Designing a Minibinder for a Phosphohistidine Phosphatase

How does a small helical protein hold on to a surface made largely of loops, where nonpolar side chains lie among charges and backbone groups that could just as well pair with water? That is the problem at this site on a phosphohistidine phosphatase from Halomonadaceae.

Target sequence: MSDRVMIMRHGKAKPGQPDADRELSERGCHDASRMGAWLAASLDEEWRRPLRVVASPFRRAQQTAILVAEPLGLTVETLELITPDDPVEPVIEWLLKHAAGTPWLLVSHMPLVGELTTRLVEGGRGQGMHFPTAAIASLEADVWAAGCARLSGFHTPADIS

Starting binder, 71 residues: MDFDELIADLPPDRRREARAFRRNIDALLQRELPAYGDTPEGRAEIARIARGADRAFRRKFLGIDDDEAAQ

Predicted starting complex, target first:
């Protein structure tokens, strides 16, 4: 049975300084909450029950993750490897070791979420796919390595309206 | 069946992709072997990765979703 990982870009953030402390806008909070409710309603029990949530330490990712996790009844863990400018290779290594048998939701940033998704699905160093804010890519894989995943879904707040 | 025979019916571009995939997995396994150590647990983990890569290869290049149907 294939493993599952979901990759999410944080919700829309307000301007501010320092960058790591920028908070979600009202729209960003609304979108994150809607995506969480959608996951709670749409995920099969076998994936929902063992699901775990990790987020970048940046405030906007933490806020997004908390809002998504709330209707799922989950707590948010922090992963230091998925900040905006982090490379994808360490994240793939992390997935290789931690996502076997455990479904994860990773809440992170562009460009990383796009580059990571493309690398897992396509294998090469092509352009990363675009993620609107609060978008979730759903991936399945028998092993978490470059080129070994399939994109099984891609949903934005607009799609679930 | 040897790897070259396994992919022989693929178009040339797909054969190149299959060989690149195989090289990347071989490199991954070579890098990870020392990290897992020579213990029963480490060997089991390497075997798990190798099996998952084989299933991913069969799905991506051979169109096989069910090992039962493919064997």
């Amino acid at each position: 049975m294939s493993d599952r990982v979901m990759i999410m870009r944080h919700g829309k953030a307000k301007p501010g300084q320092p960058d790591a402390d920028r908070e979600l806008s009202e729209r960003g909070c609304h979108d994150a909450s809607r995506m969480g409710a959608w996951l709670a309603a749409s995920l099969d029990e076998e994936w929902r029950r063992p699901l775990r949530v990790v987020a970048s330490p940046f405030r906007r990712a933490q806020q997004t993750a908390i809002l998504v996790a709330e209707p799922l009844g989950l707590t948010v863990e922090t992963l230091e490897l998925i900040t905006p400018d982090d490379p994808v290779e360490p994240v793939i290594e992390w997935l290789l070791k931690h996502a076997a048998g455990t479904p994860w939701l990773l809440v992170s940033h562009m460009p990383l979420v796009g580059e990571l998704t493309t690398r897992l699905v396509e294998g090469g160093r092509g352009q990363g796919m675009h993620f609107p804010t609060a978008a979730i890519a759903s991936l399945e894989a028998d092993v978490w390595a470059a080129g070994c995943a399939r994109l099984s879904g891609f949903h934005t707040p607009a799609d679930i309206s | 069946m040897d790897f070259d025979e396994l992919i022989a019916d693929l178009p040339p571009d797909r054969r190149r992709e299959a060989r690149a995939f195989r090289r990347n997995i071989d490199a991954l396994l070579q890098r990870e072997l020392p990290a897992y150590g020579d213990t029963p647990e480490g060997r089991a983990e390497i075997a798990r990765i190798a099996r998952g890569a084989d299933r991913a290869f069969r799905r991506k290049f051979l169109g096989i979703d069910d090992d039962e149907a493919a064997q």

Every structure here is predicted, and every verdict on binding is computed from those structures rather than measured.

At the start, the binder's Phe21 and Ala56 rest against target Cys148, and its Ile49 against target Leu96 and Val143. Binder Arg55 and Arg59 form salt bridges with target Asp142, while binder Arg48 and Lys60 hydrogen-bond to the target's backbone. Each trial mutates the reference, meaning the best design so far, and is compared with it.

Trial 1. What does L28I, in the binder's second helix, do?

Result: It is predicted to impair binding. Leucine and isoleucine both just graze target Leu96 and Ala145, and binder Arg31 gains contact with target Glu93. These contacts do not explain the setback, though isoleucine branches nearer the backbone and may suit the helix less well.

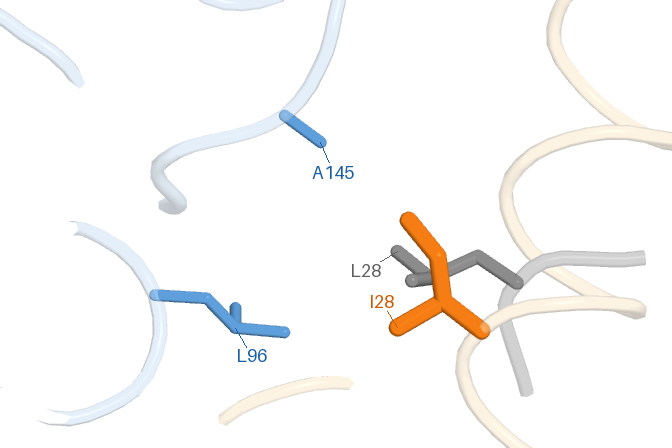
L28I near target Leu96 and Ala145, with the old side chain in gray, the new one in orange and target residues in blue. These views use one predicted model apiece and draw its polar contacts as dashes; some don't hold up in repeat predictions, and the text doesn't count them.

Trial 2. How does the binder respond to I49P/A56E, both in the third helix?

Result: It is far less likely to bind, by the model, and cannot be placed reliably on the target. Proline disrupts helices and replaces the side chain that covered target Leu96 and Val143. Glutamate brings bulk and charge to the spot where alanine met target Cys148. Either could be responsible.

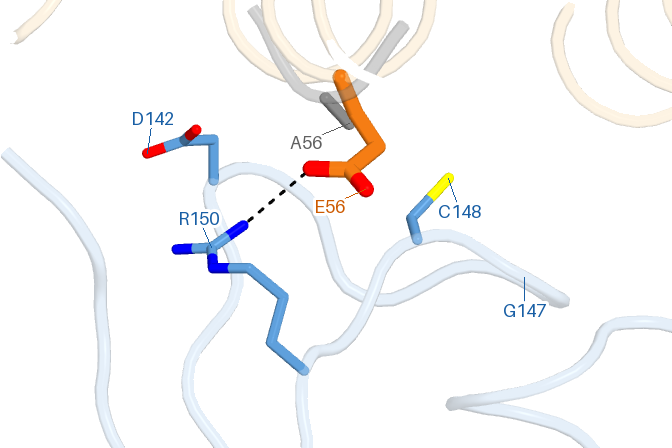
A56E with target Asp142, Gly147, Cys148 and Arg150.

Trial 3. What follows from R59E, a charge reversal in the third helix?

Result: Predicted binding is greatly impaired, and no dependable complex emerges. Binder Arg59 paired with target Asp142 and lay against target Arg150 despite their like charges. Glutamate might seem a better neighbor for Arg150, but losing the salt bridge and facing Asp142 with another acid probably matters more.

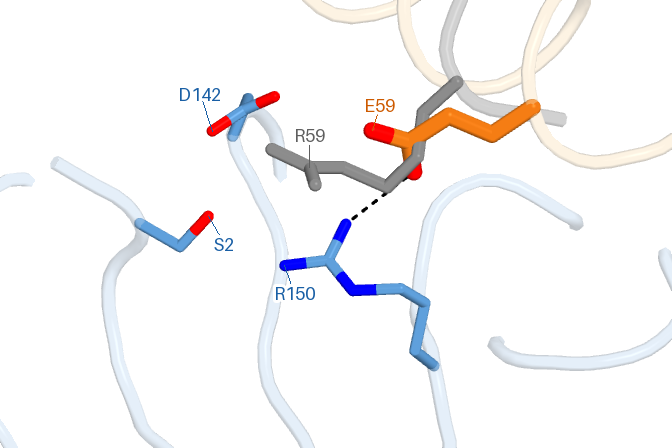
R59E with target Ser2, Asp142 and Arg150.

Trial 4. How does A53V fare, adding two methyl groups in the third helix?

Result: By the model, this variant is less likely to bind. Valine only brushes target Val143, as alanine did. The extra bulk buys no further packing, and valine's weaker preference for helices may be a cost.

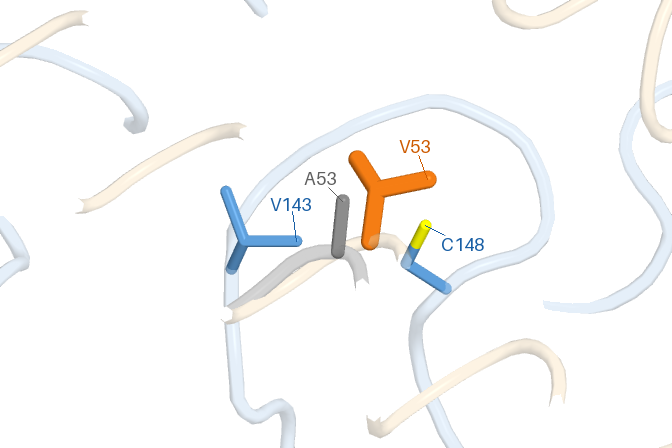
A53V with target Val143 and Cys148.

Trial 5. What about D2T/K60R, at the binder's N-terminus and in its third helix?

Result: The pair is predicted to improve binding and becomes the reference. Neither residue at position 2 keeps contact with the target. Binder Lys60 hydrogen-bonded to the backbone of target Val121 and Gly147, whereas arginine keeps just the Gly147 bond. Its broad guanidinium group suits backbone carbonyls, but the contacts do not explain the gain, and neither mutation can take sole credit.

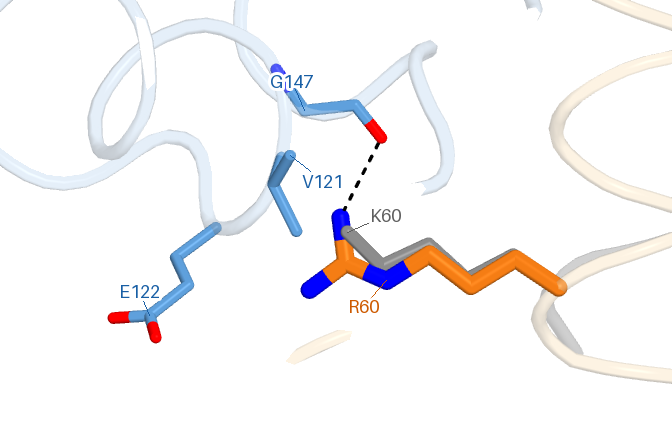
K60R with target Val121, Glu122 and Gly147.

Trial 6. What happens with I25M/G52K, in the second and third helices?

Result: The model makes binding much less likely and finds no convincing arrangement for the complex. Binder Ile25 lightly touched target Ala145 and Cys148, and binder Gly52 sat just against target Asp142 and Val143. Lysine could in principle pair with the aspartate, but it may not fit where glycine did. Methionine's share is unknown.

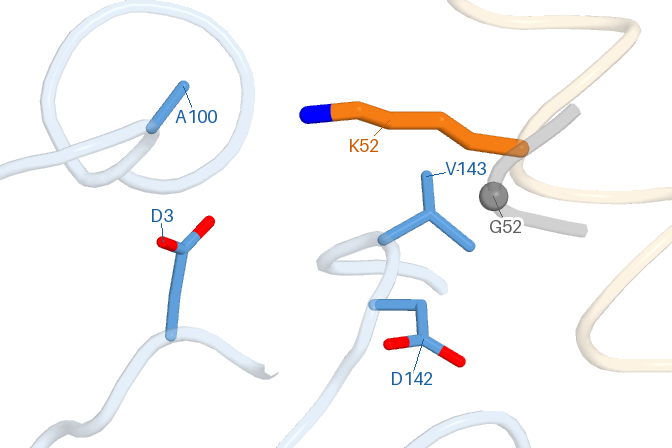
G52K with target Asp3, Ala100, Asp142 and Val143.

Trial 7. What is the effect of an aromatic ring in the third helix, through A53F?

Result: The mutation is predicted to impair binding. Where alanine grazed target Val143, phenylalanine packs against Val143, Ala145 and Cys148. However, binder Ile49 loses its contact with Val143, and binder Glu32 comes close to the like-charged target Glu93. The ring may be displacing its neighbors. With valine also unfavorable, alanine appears to suit this position best of the three.

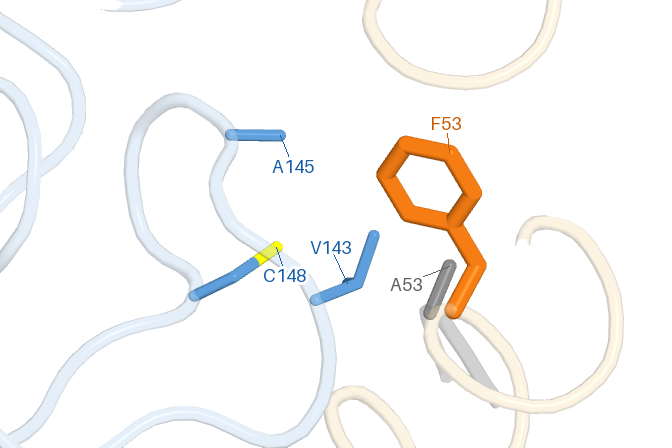
A53F with target Val143, Ala145 and Cys148.

Trial 8. Where does R15Q/R55K, in the second and third helices, leave the design?

Result: It is more likely to bind, by the model, and both mutations enter the reference. Position 15 has no lasting target contact before or after. Binder Lys55 still lies against target Asp142, though without arginine's salt bridge in this structure. The contacts offer no clear reason for the improvement, which could come from either mutation.

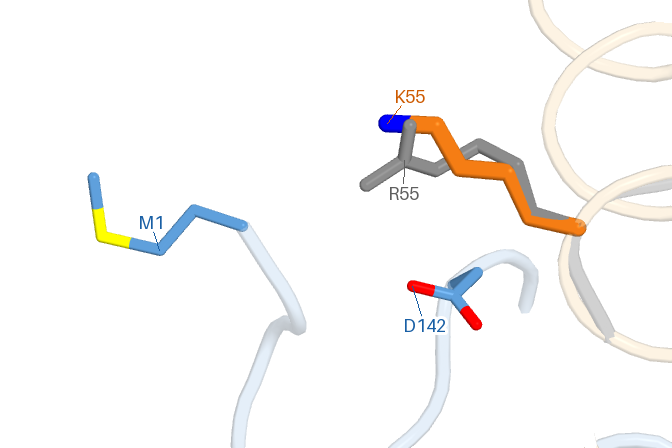
R55K with target Met1 and Asp142.

Trial 9. What comes of F21H/R48K, again in the second and third helices?

Result: Together they are predicted to impair binding. Binder Phe21 covered target Gly147 and Cys148, but the smaller, more polar histidine covers only Gly147. Binder Arg48 hydrogen-bonded to the backbone of target Leu96 and touched target Ala100, while lysine holds neither. Both losses are plausible causes. Binder Arg60 gains a bond to the backbone of target Glu122, and binder Asp67 leaves target Met1.

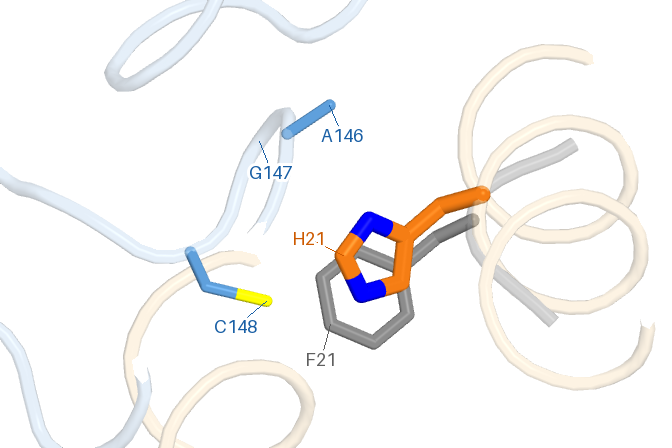
F21H with target Ala146, Gly147 and Cys148.

Trial 10. Does D4E, in the first helix, change the prediction?

Result: Predicted binding is essentially unchanged, so the reference stands. Both side chains are acidic, and neither has a steady contact with the target. The hydrogen bond from binder Arg60 to the backbone of target Glu122 appears here too, without evident benefit.

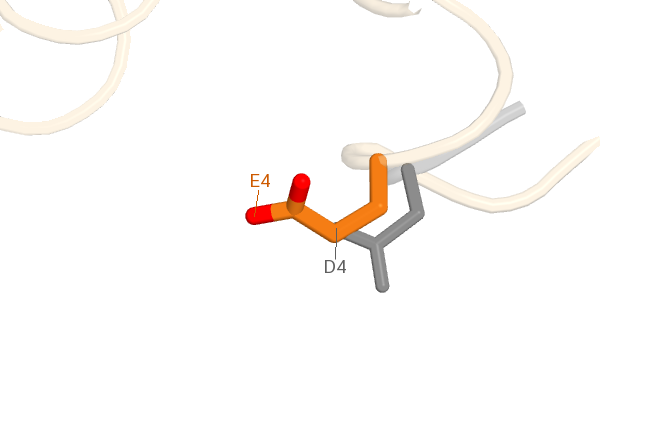
D4E, with no target residue close enough to draw.

Trial 11. How does I49R/R60V fare, exchanging nonpolar and charged character at two third-helix positions?

Result: This design is far less likely to bind, by the model, which cannot settle on a pose. Arginine puts a charge where binder Ile49 packed against target Leu96. Valine's side chain cannot donate the hydrogen bond that binder Arg60 gave to the backbone of target Gly147. Both look chemically mismatched, but their effects cannot be separated.

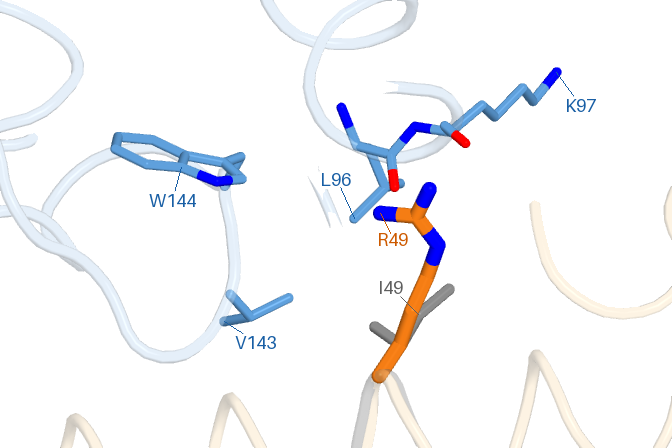
I49R laid onto the earlier design's pose, with target Leu96, Lys97, Val143 and Trp144.

Trial 12. What do the conservative mutations I25M/R59K do?

Result: They are predicted to impair binding severely. Binder Met25 packs against target Ala145 and Cys148, which isoleucine only skimmed. Binder Lys59 keeps the salt bridge to target Asp142 and a hydrogen bond to target Ser2, but loses arginine's contact with target Arg150. Binder Glu32 also approaches target Glu93, and binder Asp67 loses a bond to the backbone of target Met1. Arginine's flat head may offer packing that lysine cannot, although I25M, shared with trial 6, is equally suspect.

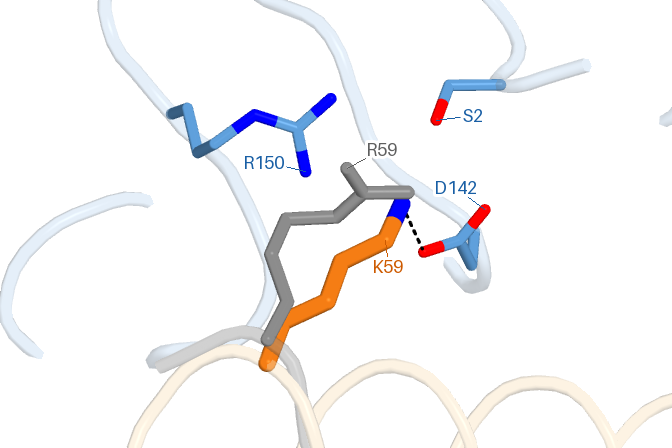
R59K with target Ser2, Asp142 and Arg150.

Trial 13. What happens when the second helix carries F21R/L28Y?

Result: Binding becomes much less likely by the model, and the binder's position is uncertain. Arginine replaces the ring that lay over target Gly147 and Cys148, while tyrosine adds bulk beside target Leu96 and Ala145. As with F21H, a nonpolar cover may be missed, but neither mutation of binder Phe21 is tested alone.

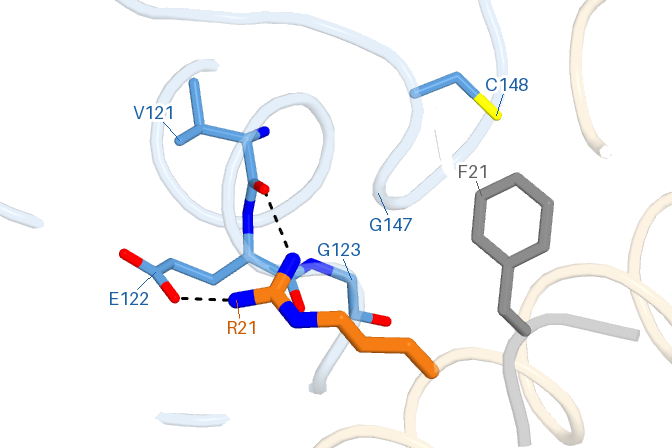
F21R with target Val121, Glu122, Gly123, Gly147 and Cys148.

Trial 14. What does P34E, in the second helix, bring?

Result: The variant is more likely to bind, by the model, and becomes the reference. Neither proline nor glutamate makes a steady target contact. Elsewhere, binder Arg60 now packs against target Glu122 and bonds to its backbone, while binder Glu32 leaves target Leu96 and binder Asp67 leaves target Met1. That backbone bond brought no benefit in trial 10, so it is an incomplete explanation. Removing proline may let the helix adopt a more suitable shape.

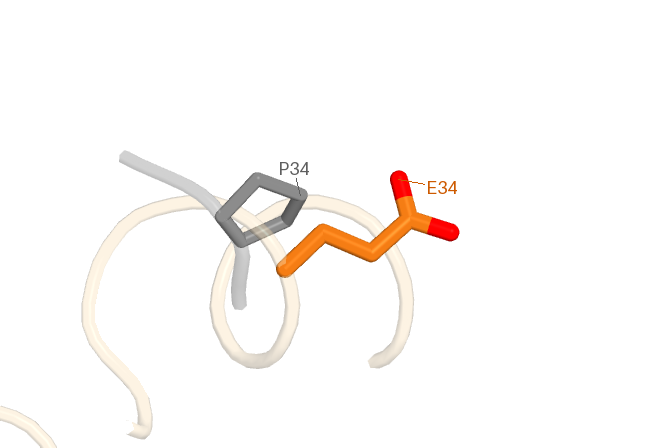
P34E, with no target residue near enough to show.

Trial 15. How does the design take N24F/R60E, in the second and third helices?

Result: A large loss of binding is predicted, with no trustworthy pose. Binder Asn24 only grazed target Ala146, and a ring may crowd that loop. Binder Arg60 donated hydrogen bonds to the backbone of target Glu122 and Gly147. Glutamate cannot replace them and would put a negative charge near Glu122. Either mutation may contribute.

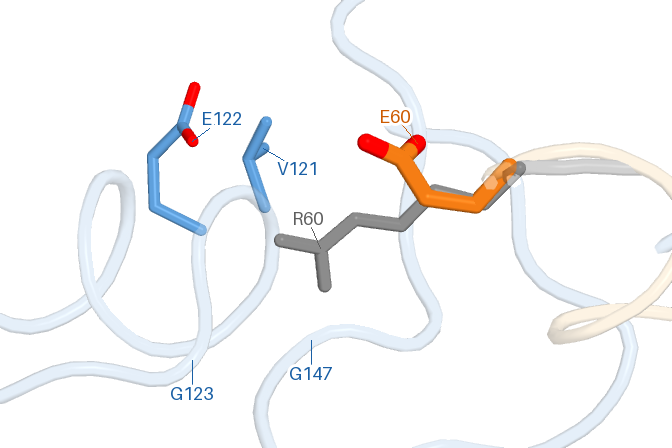
R60E laid onto the earlier design's pose, with target Val121, Glu122, Gly123 and Gly147.

Trial 16. And N24R/K55H, in the same two helices?

Result: By the model, the pair is far less likely to bind, and the docking is unreliable. In the current reference, binder Lys55 does form a salt bridge with target Asp142, which a shorter, mostly neutral histidine would struggle to keep. Arginine at position 24 also adds length and charge beside target Ala146, so the cause is unresolved.

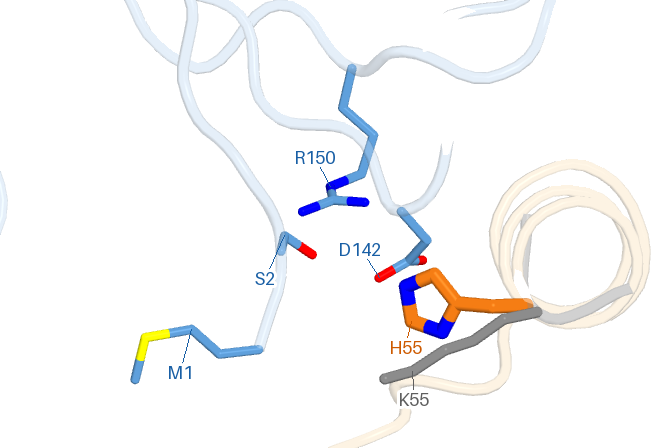
K55H laid onto the earlier design's pose, with target Met1, Ser2, Asp142 and Arg150.

Trial 17. What is the outcome of R58L, in the third helix?

Result: It is predicted to impair binding. Neither arginine nor leucine stays in contact with the target, so the interface contacts give no explanation. The arginine may help through the binder's own fold or overall charge.

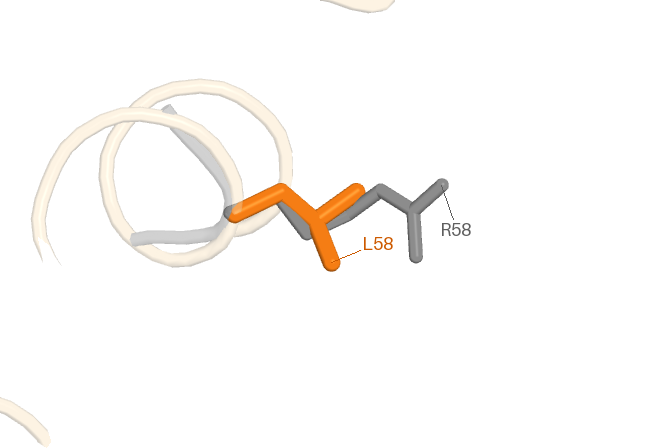
R58L, with no target residue within drawing distance.

Trial 18. What does I25F/G52K do across the second and third helices?

Result: Predicted binding is sharply impaired, and no well-defined complex forms. Phenylalanine enlarges a side chain that just reached target Ala145 and Cys148, and lysine again replaces the glycine beside target Asp142 and Val143. Both G52K variants lose their pose, whereas I25M keeps one in trial 12. That suggests crowding at position 52, although G52K is never isolated.

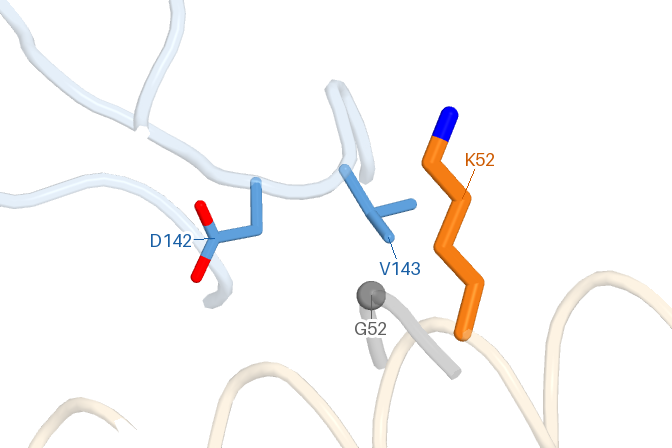
G52K with target Asp142 and Val143.

Trial 19. What happens when R60G removes a side chain from the third helix?

Result: The binder is much less likely to bind, by the model, and no longer has a credible placement. Glycine cannot supply arginine's packing against target Glu122 or its bonds to the backbone of target Glu122 and Gly147, and it may loosen the helix. This single mutation shows that position 60 matters to the prediction. With the valine and glutamate variants, it suggests a need for a long, positive hydrogen-bond donor.

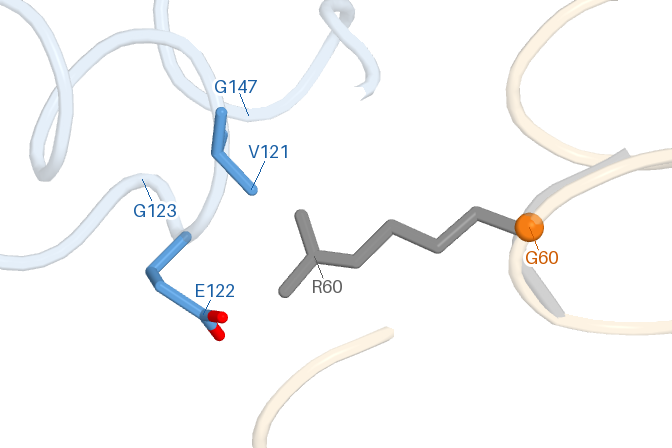
R60G laid onto the earlier design's pose, with target Val121, Glu122, Gly123 and Gly147.

The best design overall comes from trial 14 and carries D2T/R15Q/P34E/R55K/K60R. By the model, it is far more likely to bind than the starting design, and its interface is predicted with confidence.

Final binder: MTFDELIADLPPDRQREARAFRRNIDALLQRELEAYGDTPEGRAEIARIARGADKAFRRRFLGIDDDEAAQ

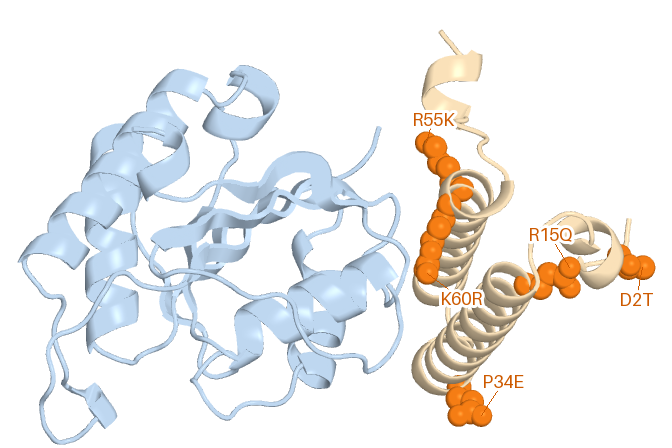
The whole final complex, with the target in pale blue, the binder in pale orange and side chains that differ from the start as orange spheres.

So what does this target want? The predictions favor long, positive side chains along the binder's third helix: Lys55 and Arg59 facing target Asp142, and Arg60 reaching the backbone of target Glu122 and Gly147. The evidence is clearest at positions 59 and 60, where single mutations are enough to lose the pose.

They also favor nonpolar packing, with binder Phe21 over target Gly147 and Cys148, binder Ile49 on target Leu96 and Val143, and binder Ala56 against Cys148. Nearby, binder Gly52 and Ala53 appear best left small, and Leu28 is preferred to isoleucine. Apart from positions 28 and 53, these preferences rest on paired mutations and are less certain. Away from the interface, the predictions favor glutamate over proline at binder position 34 and arginine over leucine at 58.

The changes they argue against are acids at binder positions 59 and 60, charges or proline in the nonpolar patch, and extra bulk at positions that only graze the target, even when that bulk adds contacts.